# Mutational series of a minibinder against a bacterial manganese transport regulator

The target was a bacterial manganese transport regulator, possibly a single domain of it. Its binding site consisted of a largely hydrophobic strand surface bordered by loops and helices.

Target sequence: MRSRNQEDYLRAIYCLYEEKKTGVKSSDISKYLEVSRASVSEMLKKLSGKQLVICEPYSLVILTKKGYDESLELTYKHRIIEVFLEDVLKCPDDTIHEEAHALEHAFSLDAVKRLEKLLKNPVICPDGKHIPKFK

Starting binder, 94 residues: SRKLSKKELNEILDYIAKTLDKIQASSPDNKEIKKLVKEAKKLIKEAKKADKKERKKLYEEIIDKFNLLMEADPKNYDKIARLALKVALMSDQQ

Predicted structure:
């Protein structure tokens, strides 16, 4: 089983906030990433110390500008790679998310931007979510 | 974990409105910021008068304005995000 790193948490918080448009609960992060509440608490302290999130004492989290910008980049890469896996490689639908997660750390941002052009600038990922604009 | 009284909720809403005034003052010539602050303050005023059920819907609308304001005013992004989190906390206690 793959360990959950800082980037996994940032993308999870971004995705959860995208759906709910309110503060994200630490319990939602725990459920989404399938990690313990203690692990979430420990990682949120690290992210707060890096000024990537703002935490209320009672389990609500929101991204800072820095955290949002980093999460946007991660989400952009992930969703472009998902389109590649679906449209070019024809990967089964139930494998796309896991494969994209594995590949997102291997591709540079420049490589993903070139991939976006190759894919003719897709707007929607396989899950039907918007692909964020990234400069 | 006690629930906030209506008086306490209104005091927090007043603080938020004052902070929005400071945010607008930092960009006095920005028409989009001025518009979003005015709209958010109108929703805050409505929330102070509303019953519990209506307040929850108004809090969601306020957060929507704050999300737009964060995009419009990146230099105050974190300050606005903190306000959004305060409103989300109040909504969660409904």
């Amino acid at each position: 089983m793959r360990s959950r790193n800082q980037e996994d948490y940032l993308r999870a918080i971004y995705c959860l906030y995208e759906e709910k448009k309110t503060g994200v609960k630490s319990s939602d992060i725990s459920k989404y990433l399938e990690v313990s509440r203690a692990s979430v608490s420990e990682m949120l302290k690290k992210l707060s110390g890096k000024q990537l999130v703002i935490c209320e004492p009672y389990s609500l989290v929101i991204l800072t500008k820095k955290g949002y910008d980093e999460s946007l980049e991660l989400t952009y890469k992930h969703r472009i790679i998902e389109v590649f896996l679906e449209d070019v490689l024809k990967c089964p639908d139930d494998t796309i998310h896991e494969e994209a997660h594995a590949l997102e750390h291997a591709f540079s941002l420049d490589a993903v931007k070139r991939l976006e052009k190759l894919l003719k600038n897709p707007v929607i990922c396989p899950d039907g979510k918007h692909i964020p604009k990234f400069k | 974990s006690r629930k906030l009284s209506k008086k306490e909720l209104n005091e927090i809403l007043d603080y938020i409105a004052k902070t929005l005034d400071k945010i607008q003052a930092s960009s006095p010539d920005n028409k989009e910021i001025k518009k979003l602050v005015k709209e958010a303050k109108k929703l805050i005023k409505e929330a102070k008068k509303a019953d519990k059920k209506e307040r929850k819907k108004l809090y969601e609308e306020i957060i929507d304005k704050f999300n737009l304001l964060m995009e419009a005013d990146p230099k105050n992004y974190d300050k606005i995000a903190r306000l959004a989190l305060k409103v989300a906390l109040m909504s969660d206690q409904q």

All structures and outcomes were computed rather than measured, and real binding may differ.

On the target's strands, binder A81 initially met I62, binder R82 met I54, and binder L85 spanned I54, E56, L60 and I62. These binder residues all lay in helix 4, while helix 3 faced target Y17 and T22. Every mutation below was made in the binder, with the starting design as the first running best.

## Trial 1: R82Y+L85I

In silico, the R82Y+L85I variant's affinity declined sharply relative to the running best. R82 and L85 had both rested on the target's strands, but the variant could not be placed reliably. A rigid ring at 82 or a β-branched side chain at 85 may have fitted that surface poorly.

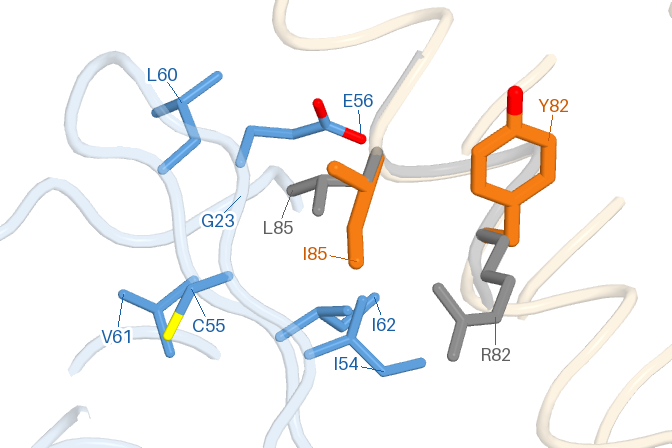
R82Y+L85I overlaid on the earlier pose, with old side chains gray, new ones orange and target residues, including I54, L60 and I62, blue. Throughout, dashed lines are the polar contacts of just the one model drawn; the text goes by what most predictions agree on, which may be fewer bonds.

## Trial 2: A81S+R82D

Carrying A81S+R82D, the binder was predicted to attach far less firmly. A81 and R82 had covered target I62 and I54, and no dependable binding mode remained. Serine and aspartate plausibly made poor partners for these isoleucines, although their effects were not separated.

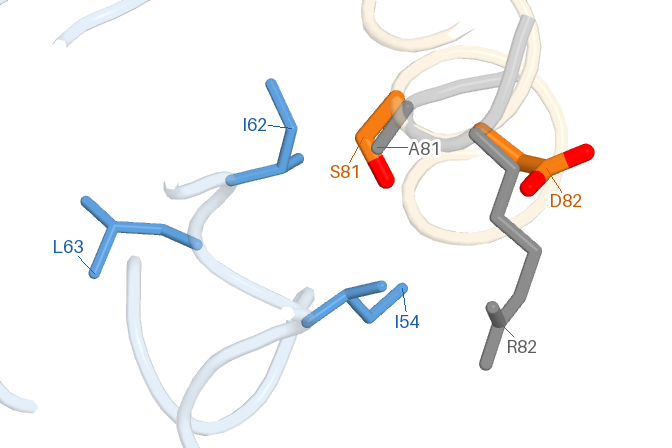
A81S+R82D with target I54, I62 and L63.

## Trial 3: Y77F

Y77F registered a large drop in computed affinity. In helix 4, Y77 had lain against target T64, K65 and Y68, whereas the variant's placement was uncertain. Only a hydroxyl was removed, which suggested that it mattered, but it had shown no hydrogen bond to the target and the contacts did not explain the loss.

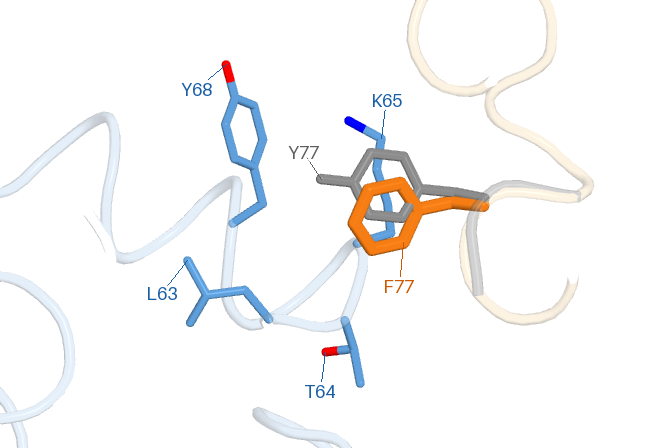
Y77F overlaid on the earlier pose, beside target T64, K65 and Y68.

## Trial 4: Y15N+D92E

After Y15N+D92E, the modelled binder held the target far more tightly than the running best did. Position 15, in helix 1, had no persistent target contact before or after. In helix 4, E92 kept the salt bridge that D92 had made with target K25. Glutamate's extra methylene may have eased that pairing, or N15 may have acted through the binder's fold. Neither was tested alone, and both were carried forward.

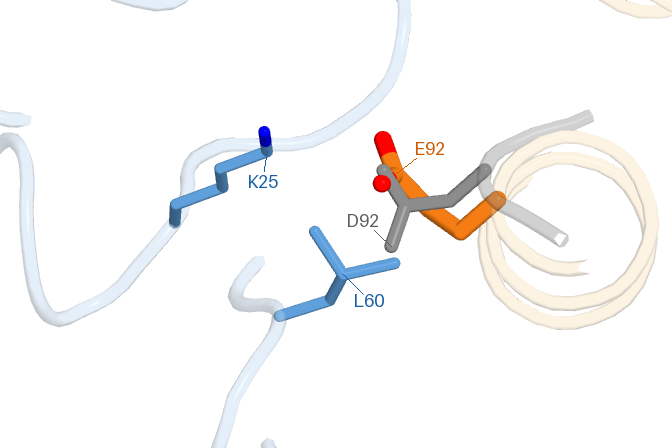
D92E with target K25 and L60.

## Trial 5: Y77R+E92W

The binder bearing Y77R+E92W was expected to stick far worse than the running best. Y77's packing and E92's salt bridge gave way to a poorly defined complex. Arginine may have been repelled by target K65, and tryptophan offered no charge to pair with target K25.

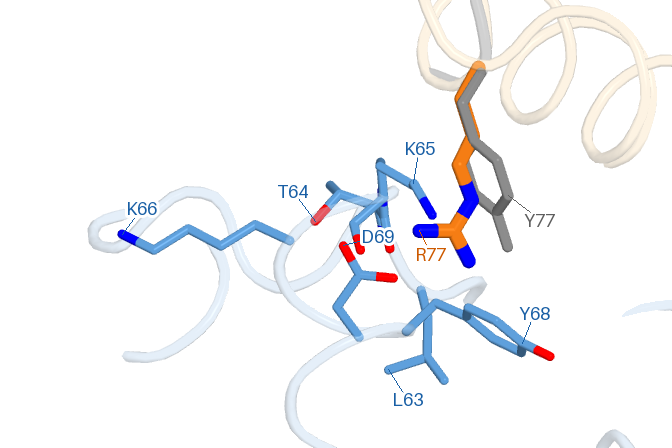
Y77R overlaid on the earlier pose, near target T64, K65 and Y68.

## Trial 6: D14E

In silico, the D14E variant's affinity was on par with the running best. Neither acid at this helix 1 position engaged the target consistently, in keeping with a neutral exchange. D14 was retained.

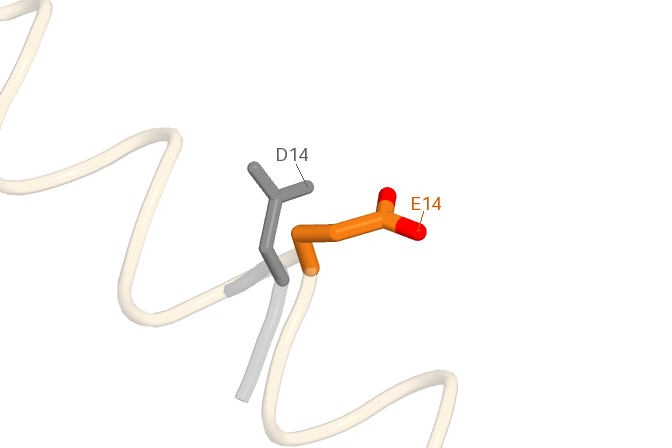
D14E, with no target residue near enough to be drawn.

## Trial 7: L89D+E92F

Carrying L89D+E92F, the binder was predicted to attach with about equal firmness. In the running best, L89 of helix 4 lay against target E56, P57 and L60, whereas D89 only grazed L60. F92 replaced the salt bridge to target K25 with a marginal contact. This end of the helix therefore appeared tolerant, but the pair was not kept.

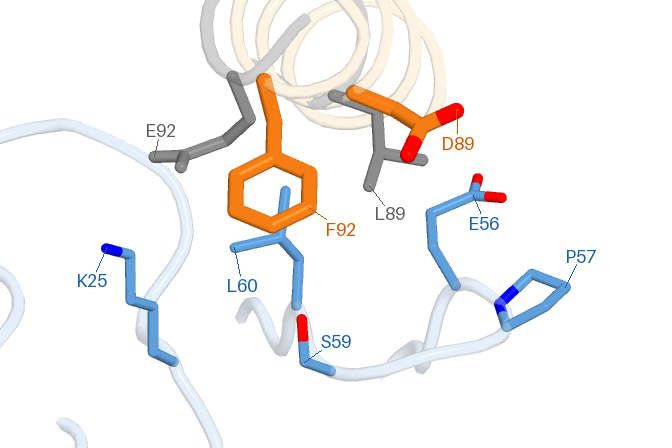
L89D+E92F with target K25, E56, P57 and L60.

## Trial 8: Y77I+L85P

For Y77I+L85P, computed affinity fell steeply. Y77 had packed around target K65 and L85 across the strands, but the variant had no reliable placement. Proline, lacking a backbone amide hydrogen, probably distorted helix 4, and losing the tyrosine may also have contributed.

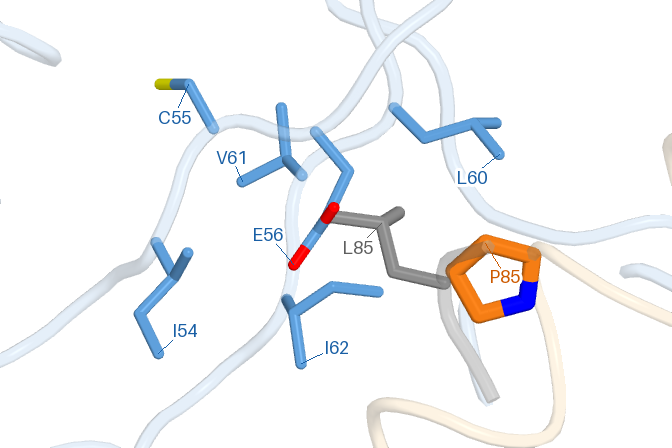
L85P with target I54, E56, L60 and I62.

## Trial 9: N67Y+E92K

After N67Y+E92K, the modelled binder held on about as tightly as the running best did. In helix 3, N67 had packed against target Y17 and hydrogen-bonded to it. Y67 lost that bond but spread over target Y17, T22, G23 and I62. K92 gave up the salt bridge and hydrogen-bonded to the backbone of target Y58.

The binder also shifted: its L85 left target I54 and I62 and gained C55, its A88 reached target L60, and its I63 left target T22. Gains and losses may have cancelled, and neither mutation was retained.

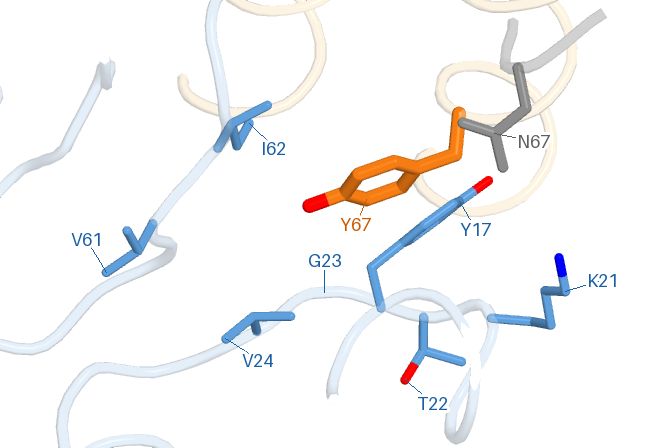
N67Y with target Y17, T22, G23 and I62.

## Trial 10: R82K

The binder bearing R82K was expected to stick about as well as the running best. Lysine leaned on target I54 as arginine had, suggesting that either long, basic side chain could supply the aliphatic stem for this contact. R82 stayed.

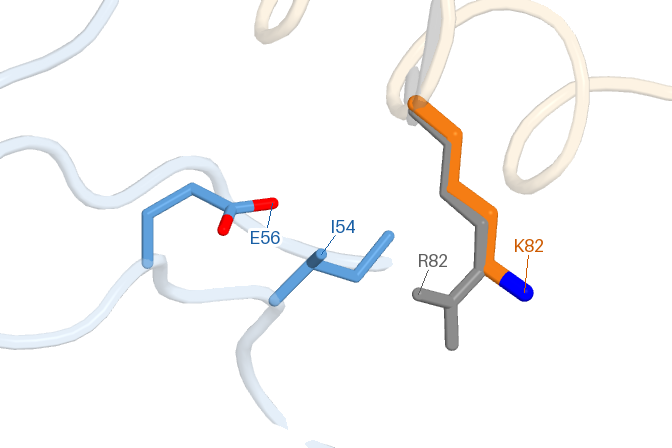
R82K with target I54 and E56.

## Trial 11: R82H+L85F

In silico, the R82H+L85F variant's affinity fell far below that of the running best. No trustworthy arrangement replaced the strand contacts of R82 and L85. Histidine may have lacked the reach for target I54, or phenylalanine may have been too bulky for leucine's place.

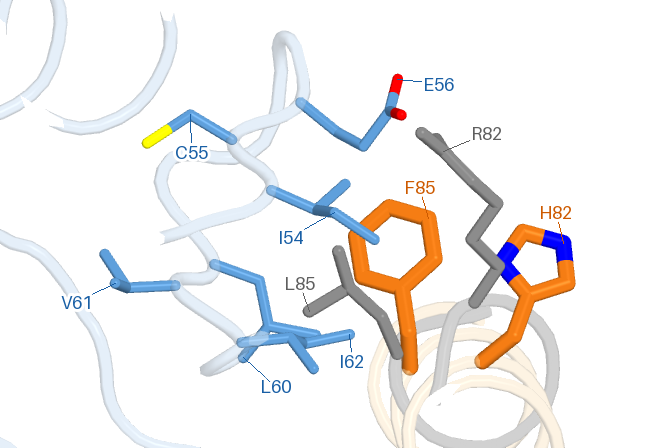
R82H+L85F with target I54, E56, L60 and I62.

## Trial 12: I63T

Carrying I63T, the binder was predicted to attach more firmly. This helix 3 position kept its contact with target T22, while binder L85 additionally reached target C55 and V61. The smaller, more polar threonine may have suited the loop and let helix 4 settle onto the strands. I63T joined the running best.

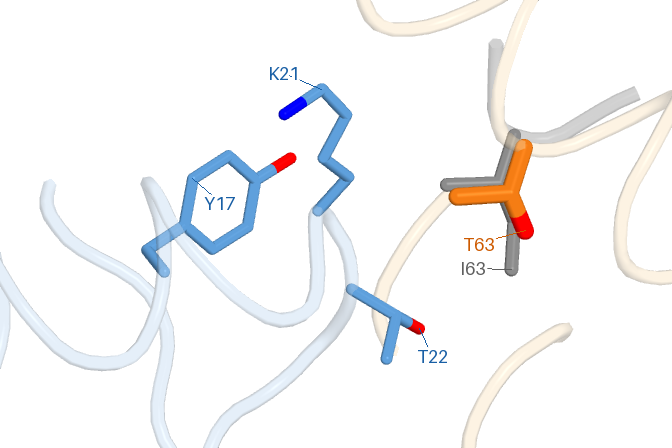
I63T with target Y17, K21 and T22.

## Trial 13: T63E+D78R

T63E+D78R registered a large decrease in computed affinity. T63 had touched target T22, while D78, in helix 4, had met target T64 and hydrogen-bonded to the backbone of target K65. The variant's binding mode was unresolved. Arginine could not replace aspartate as a hydrogen-bond acceptor, and glutamate may have crowded the loop, so either could have been responsible.

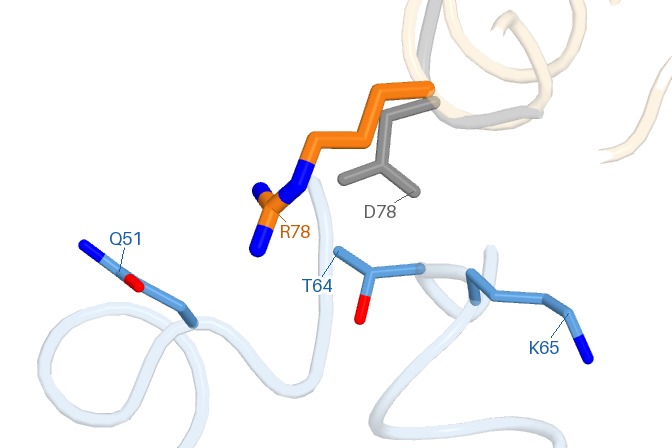
D78R overlaid on the earlier pose, near target Q51, T64 and K65.

## Trial 14: A81L+L85P

After A81L+L85P, the modelled binder held on far more loosely than the running best did. A81 had sat against target I62, beside L85's broad strand contact, and the variant could not be positioned with confidence. Leucine may have overfilled the space at 81, and proline again risked bending the helix.

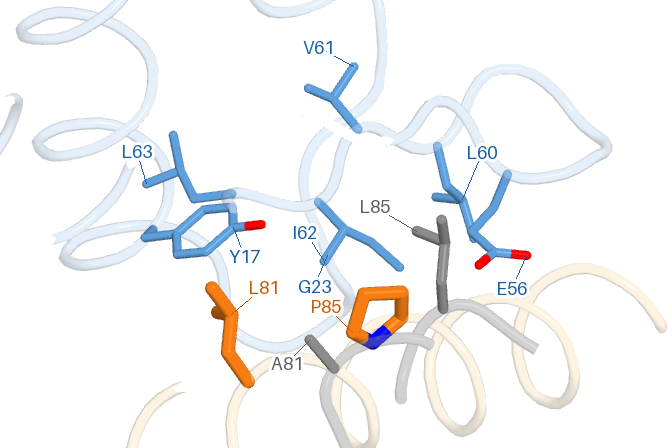
A81L+L85P with target Y17, L60, V61 and I62.

## Trial 15: T63K

The binder bearing T63K was expected to stick far worse than the running best. K63 only brushed target T22, where threonine had packed. Binder N67 also lost its packing against target Y17, and binder L85 lost target C55 and V61. Lysine's length, or its charge near target K21, may have disturbed the fit.

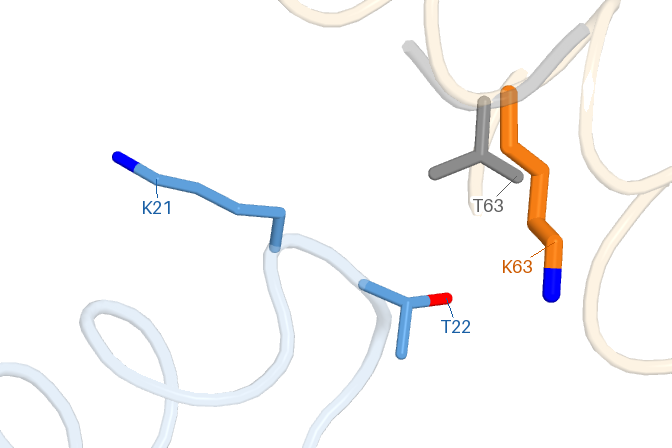
T63K with target K21 and T22.

## Trial 16: L9Q+L89N

In silico, the L9Q+L89N variant's affinity improved over the running best. Position 9, in helix 1, made no lasting target contact in either form. L89 had by now rested on target Y58 and L60, which N89 merely skimmed. The contacts did not explain the gain, and neither mutation could be credited alone. Both were kept.

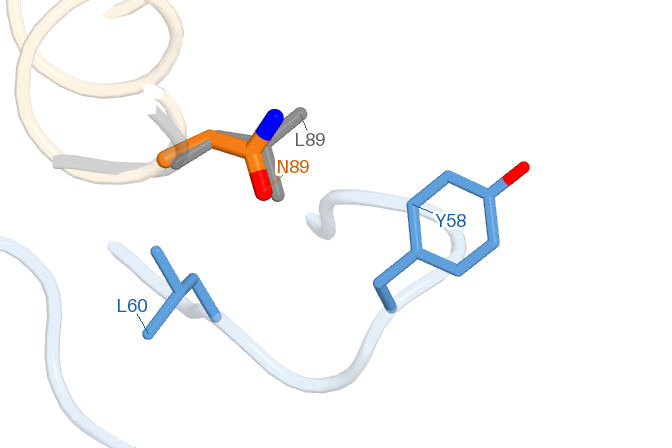
L89N with target Y58 and L60.

## Overall best design

The best design carried L9Q+Y15N+I63T+L89N+D92E and was predicted to bind far better than the start. Its confidently modelled interface also placed binder S1 against target Y58, with a hydrogen bond from binder N67 to the backbone of target K21.

Final sequence: SRKLSKKEQNEILDNIAKTLDKIQASSPDNKEIKKLVKEAKKLIKEAKKADKKERKKLYEEITDKFNLLMEADPKNYDKIARLALKVANMSEQQ

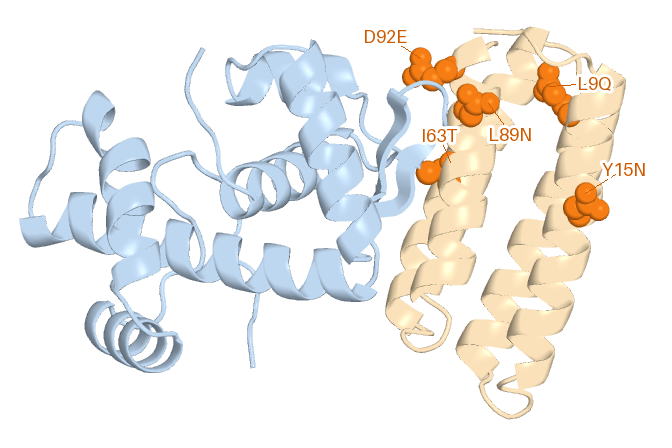
The whole final complex, with the target pale blue, the binder pale orange and side chains that differ from the start as orange spheres.

## What the target wants from a binder

The predictions favored an unbroken helix across the target's strands, with leucine at binder position 85, a small alanine at 81 against target I62, and arginine or lysine at 82 over target I54. Beside these, they favored tyrosine at 77 and aspartate at 78 against target T64 and K65. Support for A81, L85 and D78 came only from paired mutations.

In helix 3, a compact threonine at 63 was preferred against target T22, with N67 bonding to target Y17. Binder positions 89 and 92 were more permissive: asparagine and glutamate featured in the best design, but the salt bridge to target K25 appeared dispensable.

The predictions disfavored phenylalanine at 77 and lysine at 63, each on its own. They also disfavored pairs that included proline, isoleucine or phenylalanine at 85, an acidic or aromatic residue at 82, serine or leucine at 81, or arginine at 78.